Client: A glutamate sits on one helix of this target, a charged residue among leucines and a proline. The target is an RNA-binding protein from Bacteroidota, or possibly one domain of it, and the binder is a nanobody.

Target sequence: MGSYSIGEALNLLLERSKWKPKVTELRMREEWEAITSKTIAKYTRDVKLQNGVLTIYTDVAPLKQELFFGKEQLIRNINEYFKEMVVNDIVVK

Starting nanobody: QLQLVESGGGLVQAGGSMRLSCAASRNARLVWAGWHRQAPGKQRELVAKIEFDFPEYADSVKGRFTISRDNTKNTVYLQMNSLKVEDTAVYYCAAAEGVFEDPYWGQGTQVTVSS

Computed backbone of the complex, before any changes:
């Protein structure tokens, strides 16, 4: 494996900086259907990620209940999708 | 613990209709239930499912297939109309008791569409 150039090293530092949480949230929002399902994505109004807490907004009561009961599996699925620990708790609003 | 039993498969001519049934072995609250199919040499693909009472269909079957559920009989149905030779596959019923729980699978039923 080769070494990093100065530009590559700067990119790695930026990815570990405060920009990475914003990029992760954007990917979460854009890839939500792939992470969950077509139906869940259709009835999710928004997702927000702050300090490892993913907040999922939905007005569909059965979906709220299933997301709450399944949140530990969903956390595992998300972290596997991203191949890192991006979420440690889920709140459904 | 939960068993899914498919029925209704068989041989049908192109343009014909067929109804598949999937019965659950006990009264269970299934968050989603649906049908997948696998043609020889191909990967298993979703055909149709009902999740939170909302149906979803693969583009290849939209308008031709209808999924429905009868909770009093713990049974999910797939009505297949305007069948094509490319619909030939083993059809598997799948269902889950939680949105992120591993699904239960049936053993599969063969659907063969002849020209």
């Amino acid at each position: 494996m080769g070494s990093y150039s100065i530009g590559e090293a700067l990119n790695l530092l930026l990815e570990r900086s405060k920009w990475k949480p914003k990029v992760t949230e954007l990917r979460m929002r854009e890839e939500w259907e792939a992470i969950t399902s077509k139906t869940i994505a259709k009835y999710t109004r928004d997702v927000k990620l702050q300090n490892g807490v993913l907040t999922i907004y939905t007005d569909v009561a059965p979906l709220k209940q299933e997301l709450f009961f399944g949140k530990e599996q969903l956390i595992r699925n998300i972290n596997e999708y991203f191949k890192e620990m991006v979420v440690n708790d889920i709140v459904v609003k | 613990q939960l068993q899914l039993v498919e029925s209704g498969g068989g041989l049908v001519q192109a343009g014909g209709s067929m109804r598949l049934s999937c019965a659950a072995s006990r009264n269970a609250r299934l968050v989603w239930a649906g049908w997948h199919r696998q043609a020889p040499g191909k990967q298993r693909e979703l055909v149709a499912k009902i999740e939170f009472d909302f149906p979803e269909y693969a583009d290849s079957v939209k308008g031709r297939f209808t999924i429905s559920r009868d909770n009093t009989k713990n049974t999910v149905y797939l009505q297949m109309n305007s069948l094509k030779v490319e619909d030939t596959a083993v059809y598997y019923c799948a269902a889950a008791e939680g949105v992120f729980e591993d699904p239960y699978w049936g053993q599969g039923t063969q659907v063969t569409v002849s020209s």

How do they meet?

Consultant: Every structure and binding outcome here is computed, not measured. Numbering runs sequentially along each chain, without an antibody scheme. That glutamate is target Glu66, and the binder's Val31, Phe52 and Val99, one from each CDR loop, rest against it. Binder Phe100 covers target Ile40, Leu67, Gly70, Gln73 and Leu74, while CDR2 also meets the target's polar Ser37, Lys38, Thr39 and Tyr43. Each step is compared with the incumbent, the best design so far.

Client: What about alanine in place of Phe52, with tyrosine in place of Phe100?

Consultant: Predicted binding is reduced. Phe52 lies against target Pro62, Leu63 and Glu66, and alanine removes its ring, while tyrosine brings a hydroxyl to a largely nonpolar patch. Either could matter, but the variant cannot be placed reliably.

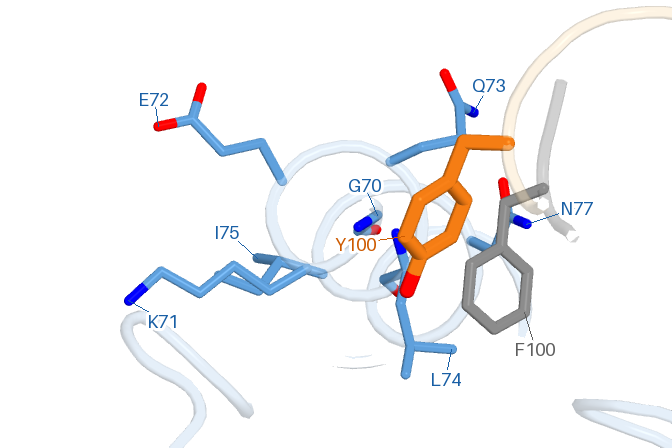
Tyrosine (orange) in place of binder Phe100 (gray), overlaid on the earlier pose, with target Gly70, Gln73 and Leu74 in blue. In every panel, a dashed line is a polar contact in that particular model; the text goes by what most predictions agree on, which may be fewer bonds.

Client: And alanine in place of Gly98, with histidine in place of Phe100?

Consultant: This is also a predicted loss. Gly98 in CDR3 only grazes target Glu66. The new contacts are uncertain, though alanine might restrict the loop and histidine may be too polar for the target's leucines.

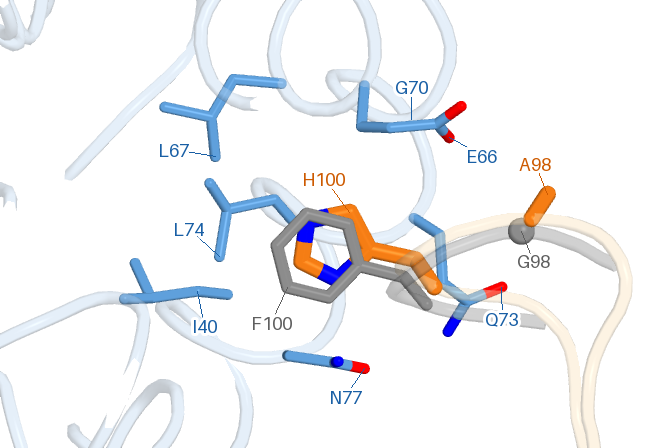
Alanine and histidine in place of binder Gly98 and Phe100, overlaid near target Glu66, Leu67 and Leu74.

Client: Serine in place of Val31, and methionine in place of Phe100?

Consultant: Predicted binding is essentially unchanged, so the incumbent stays. Serine keeps little of valine's contact with target Glu66. Methionine retains target Ile40 and Leu74 and adds Thr36, suggesting that a flexible hydrophobic chain can stand in for the ring.

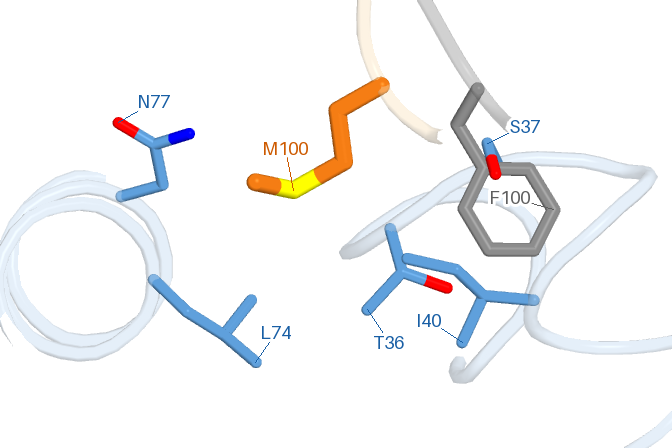
Methionine in place of binder Phe100, in the new pose, with target Thr36, Ile40 and Leu74.

Client: What does histidine in place of Val31 do alone?

Consultant: The variant is predicted to bind more weakly. Valine leans on target Glu66, but histidine yields no dependable structure, so contacts cannot explain the loss.

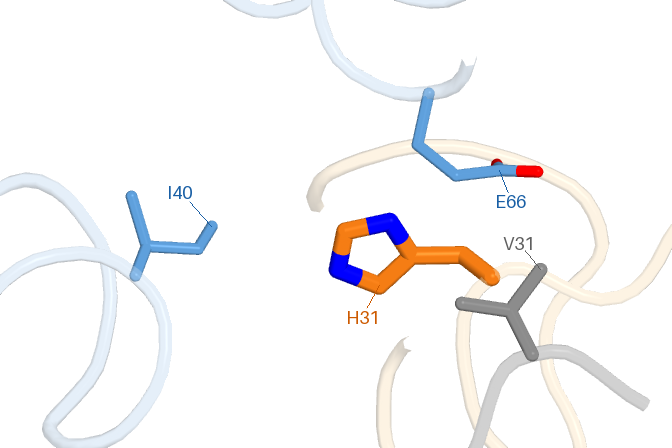
Histidine in place of binder Val31, with target Ile40 and Glu66.

Client: How about tyrosine in place of Val31, with leucine in place of Phe100?

Consultant: The pair is predicted to be tolerated, without displacing the incumbent. Its placement is doubtful. Leucine may preserve hydrophobic contact around target Leu74, and tyrosine's result argues against a simple size limit at binder position 31.

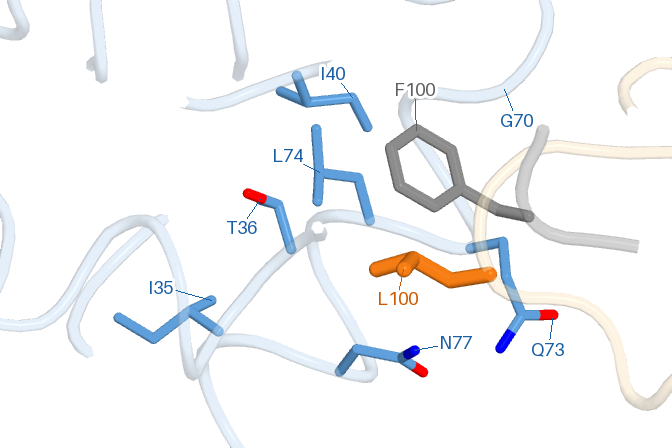
Leucine in place of binder Phe100, with target Ile40, Gln73 and Leu74.

Client: Leucine in place of Phe52, and aspartate in place of Phe54?

Consultant: Predicted binding is improved, and both edits carry forward. Leu52 keeps target Leu63 and picks up Thr39, giving up Pro62 and Glu66 in this model. Asp54 touches target Thr39 and Tyr43 as the ring did, but adds a salt bridge to Lys42 and a hydrogen bond to Tyr43. A carboxylate plausibly suits this polar, positive surface, although the two edits' contributions cannot be separated.

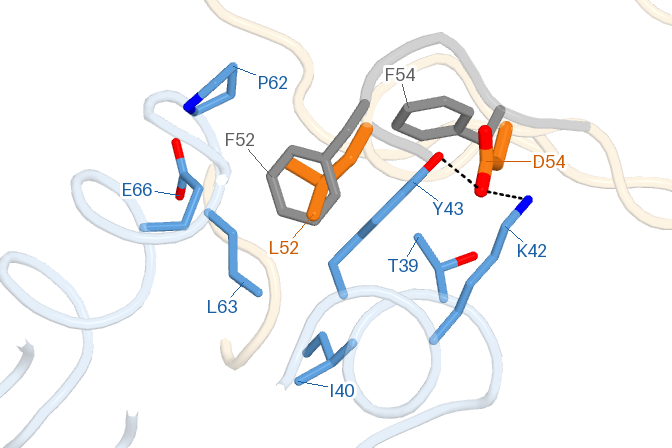
Leucine and aspartate in place of binder Phe52 and Phe54, with target Thr39, Lys42, Tyr43 and Leu63.

Client: From there, isoleucine in place of Leu52, with tyrosine in place of Phe100?

Consultant: That brings a large predicted loss. No trustworthy pose emerges. Isoleucine branches nearer the backbone and may fit target Thr39 and Leu63 less well, but the tyrosine, present in an earlier loss too, is equally suspect.

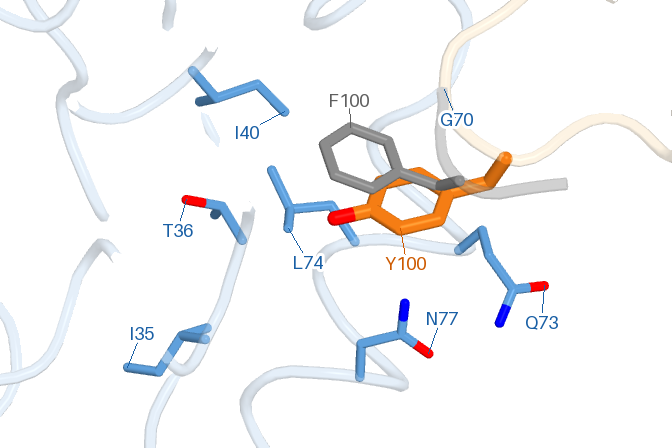
Tyrosine in place of binder Phe100, with target Ile40, Gly70 and Leu74.

Client: What of asparagine in place of Glu51, and serine in place of Phe100?

Consultant: Together they are predicted to be very damaging. Glu51 hydrogen-bonds to target Ser37 and lies against Thr39. The variant's contacts are unresolved, but asparagine is shorter and neutral, and serine probably leaves the hydrophobic patch uncovered.

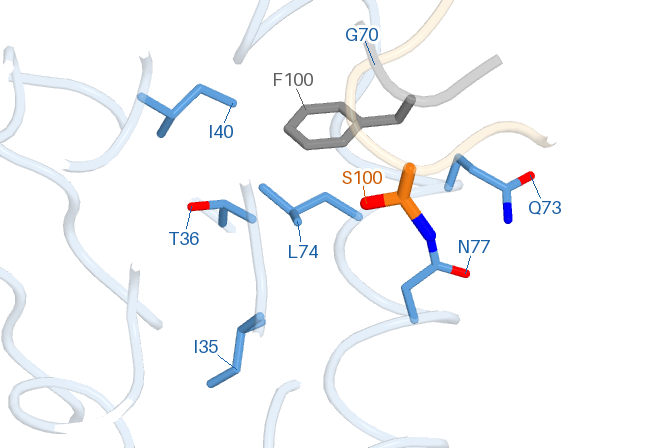
Serine in place of binder Phe100, with target Ile40, Gln73 and Leu74.

Client: Leucine in place of Arg29, with aspartate in place of Phe100?

Consultant: Predicted binding is sharply reduced. Arg29 in CDR1 forms a salt bridge with target Glu66, which leucine cannot do, and burying aspartate against target Ile40 and Leu74 should be costly. Both reasons are inferences, as the new arrangement is unclear.

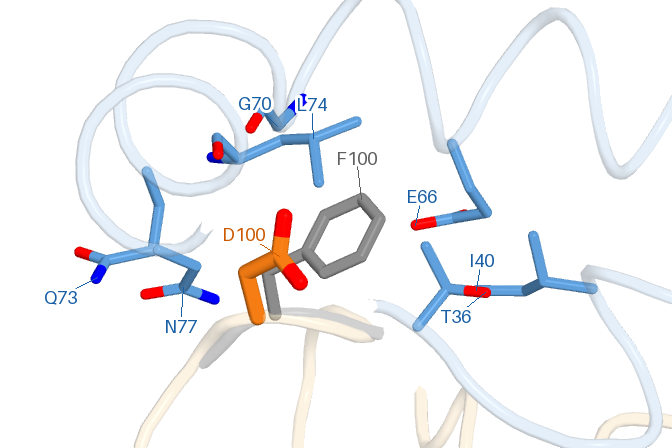
Aspartate in place of binder Phe100, overlaid near target Ile40, Gly70 and Leu74.

Client: And just aspartate in place of Glu51?

Consultant: This design is predicted to bind far more weakly. The charge is the same, but the side chain is one methylene shorter. Reach toward target Ser37 and Thr39 may therefore matter, though there is no reliable structure to confirm it.

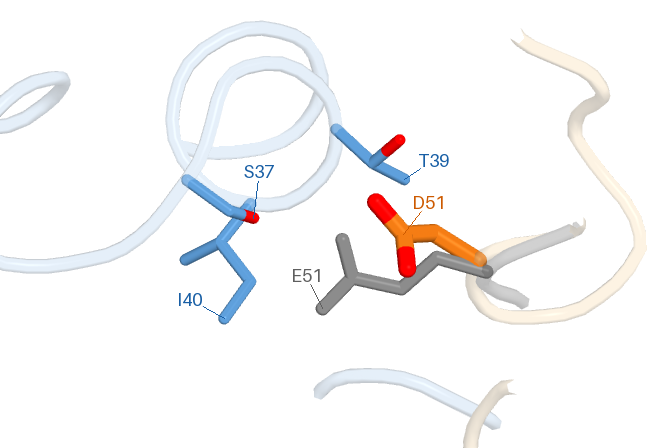
Aspartate in place of binder Glu51, overlaid near target Ser37 and Thr39.

Client: What follows from lysine in place of Arg29, and aspartate in place of Glu56?

Consultant: A predicted gain, making this the incumbent. Glu56 hardly reaches target Lys38, whereas Asp56 settles against it in a salt bridge. Lys29 gives up the bridge to target Glu66 and only brushes Gln65. Elsewhere, binder Asp54 switches its hydrogen bond from target Tyr43 to Thr39, and the backbone of binder Val99 gains one to Glu66. The shorter acid may align better with Lys38, but the gain belongs to the pair.

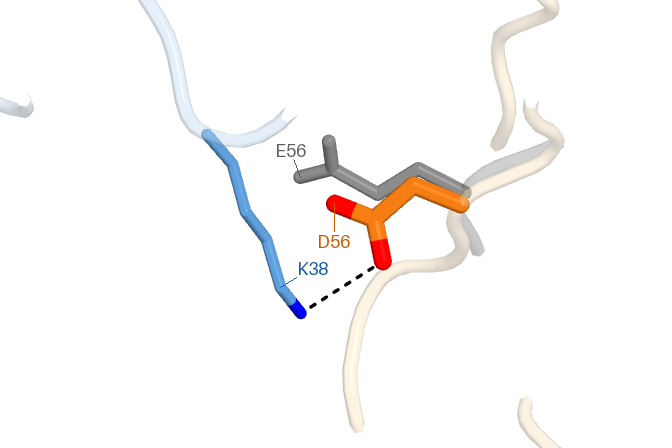
Aspartate in place of binder Glu56, with target Lys38.

Client: Glutamate in place of Val31, with alanine in place of Lys49?

Consultant: The predicted loss is large. Glutamate could repel target Glu66, and Lys49, though scarcely touching target Thr39, might support CDR2. Without a credible pose, the cause stays open.

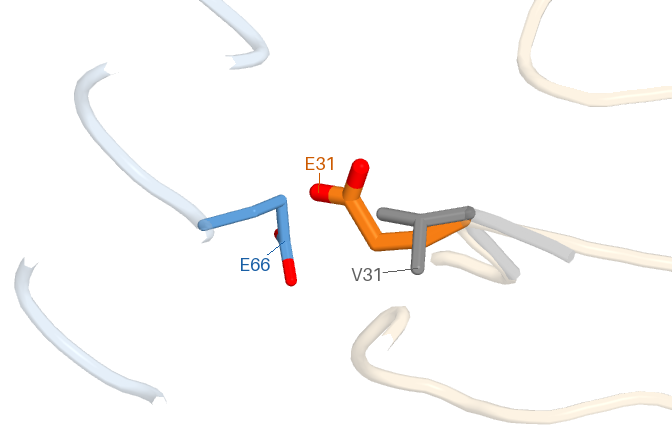
Glutamate in place of binder Val31, overlaid near target Glu66.

Client: How does histidine in place of Val31 fare with serine in place of Asp54?

Consultant: Predicted binding is greatly reduced. The new geometry is uncertain, but serine cannot replace Asp54's salt bridge to target Lys42. Histidine is already unfavorable alone, so both may contribute.

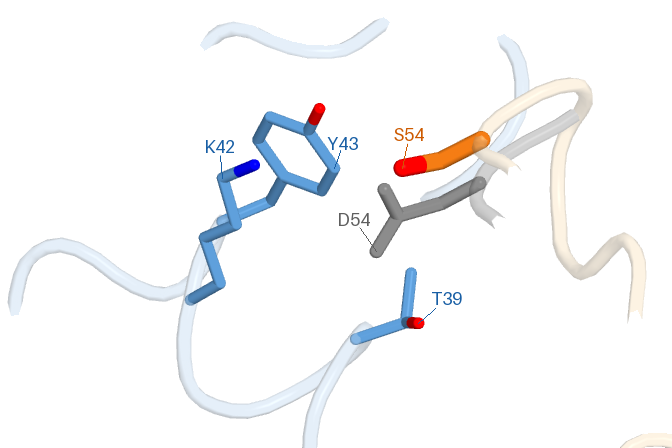
Serine in place of binder Asp54, with target Thr39, Lys42 and Tyr43.

Client: Serine in place of Gly98, and arginine in place of Phe100?

Consultant: This step is predicted to be highly damaging. The binder finds no convincing position. Arginine would bring charge to the patch around target Leu74, and serine may disturb the loop beside target Glu66.

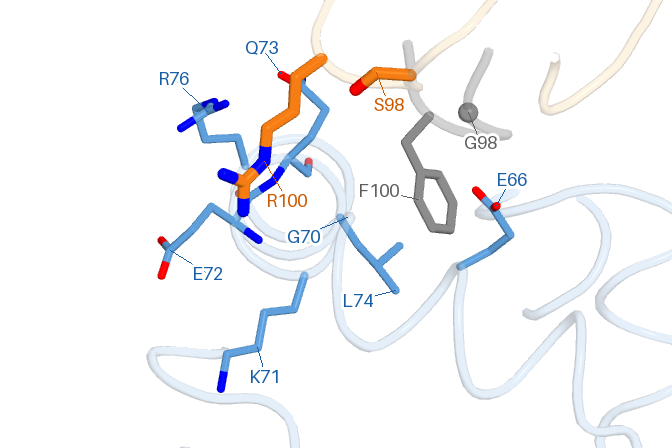
Serine and arginine in place of binder Gly98 and Phe100, overlaid near target Glu66, Gln73 and Leu74.

Client: What about tyrosine in place of Glu51, with leucine in place of Phe100?

Consultant: The variant is predicted to bind much more weakly. Its contacts cannot be assigned. Since leucine is tolerated in an earlier pair, suspicion falls on losing Glu51's hydrogen bond to target Ser37, though this step does not isolate it.

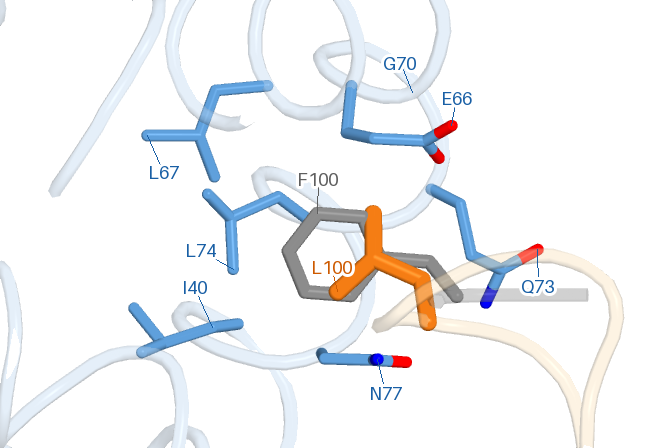
Leucine in place of binder Phe100, with target Ile40, Leu67 and Leu74.

Client: Arginine in place of Lys49, by itself?

Consultant: It gives a large predicted loss despite keeping the charge. Lysine skims target Thr39, while arginine makes no stable target contact. Binder Lys29 gains a salt bridge to target Glu66, but Leu52 loses the incumbent's contact with target Pro62, and the hydrogen bonds from Asp54 to Thr39 and from Val99 to Glu66 disappear. The bulkier group may shift neighboring loops.

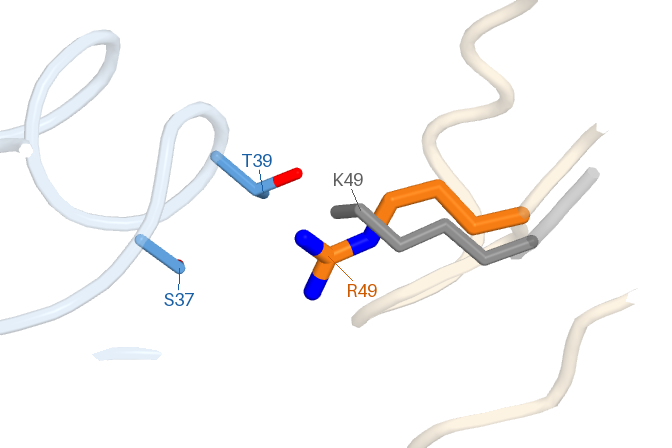
Arginine in place of binder Lys49, with target Ser37 and Thr39.

Client: Threonine in place of Glu51, and tryptophan in place of Asp56?

Consultant: Predicted binding is strongly reduced. This removes the acids that engage target Ser37 and Lys38, a likely cause, although where the replacements sit is unknown.

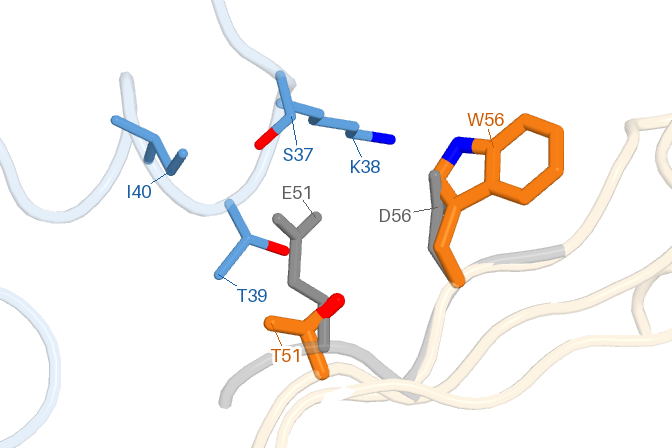
Threonine and tryptophan in place of binder Glu51 and Asp56, overlaid near target Ser37, Lys38 and Thr39.

Client: And phenylalanine in place of Leu52, with leucine in place of Val99?

Consultant: The result is a predicted loss. Phenylalanine keeps target Thr39, Pro62 and Leu63 and adds Glu66. Leu99 retains valine's contacts with target Ile40 and Glu66, and binder Asp54 moves its hydrogen bond back to target Tyr43. These contacts offer no clear explanation, and touching more residues need not mean fitting better.

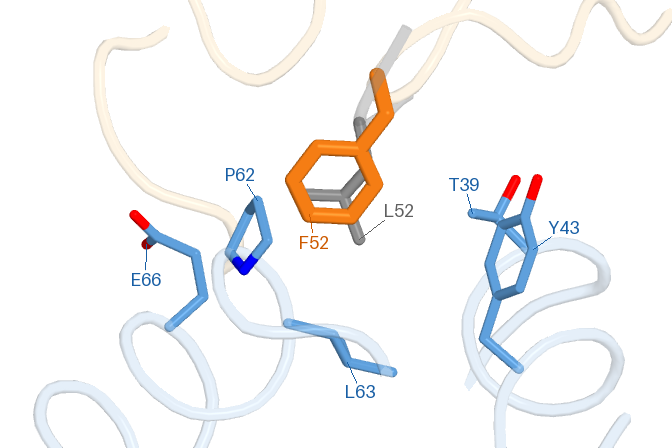
Phenylalanine in place of binder Leu52, with target Thr39, Pro62, Leu63 and Glu66.

Client: What does proline in place of Val31 do?

Consultant: Predicted binding is greatly improved, and the edit is kept. Proline rests on target Glu66 just as valine does, so that contact does not explain the gain. Its ring restricts the backbone and may hold CDR1 in a shape suited to the site.

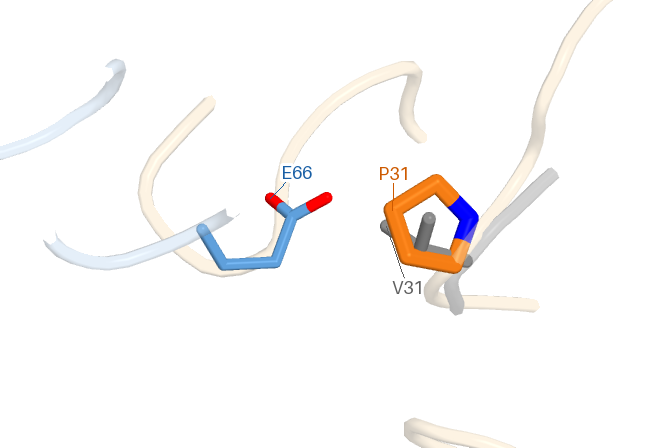
Proline in place of binder Val31, with target Glu66.

Client: Which design comes out best overall?

Consultant: This incumbent, carrying Lys29, Pro31, Leu52, Asp54 and Asp56. It is predicted to bind far more tightly than the start, with a confidently modelled interface.

Its sequence: QLQLVESGGGLVQAGGSMRLSCAASRNAKLPWAGWHRQAPGKQRELVAKIELDDPDYADSVKGRFTISRDNTKNTVYLQMNSLKVEDTAVYYCAAAEGVFEDPYWGQGTQVTVSS

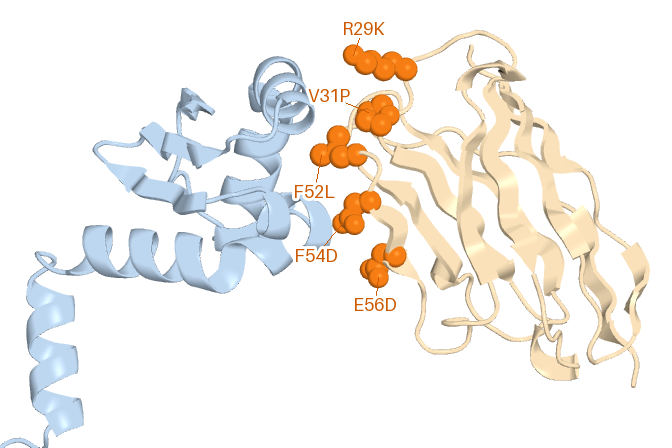
The whole final complex, target pale blue and binder pale orange, with side chains that differ from the start as orange spheres.

Client: So what does this target want from a binder?

Consultant: The predictions favor an acidic CDR2, with Glu51 hydrogen-bonded to target Ser37, Asp54 paired with target Lys42 and Thr39, and Asp56 paired with target Lys38. Length appears to count alongside charge, since aspartate cannot substitute at binder position 51.

They also favor hydrophobic cover next to those acids. Leu52 lies on target Thr39, Tyr43, Pro62 and Leu63, with a backbone hydrogen bond to Tyr43. Val99 meets target Ile40 and bonds through its backbone to Glu66. Phe100 covers the patch around target Leu67 and Leu74, where methionine or leucine may also serve. In CDR1, proline at position 31 is the clearest single gain, and Lys29 ends up hydrogen-bonded to target Gln65.

They argue against replacing binder Glu51 or Lys49, and against histidine at position 31. On evidence from paired edits only, they also disfavor glutamate at 31, replacing Gly98, and polar or charged side chains at 100.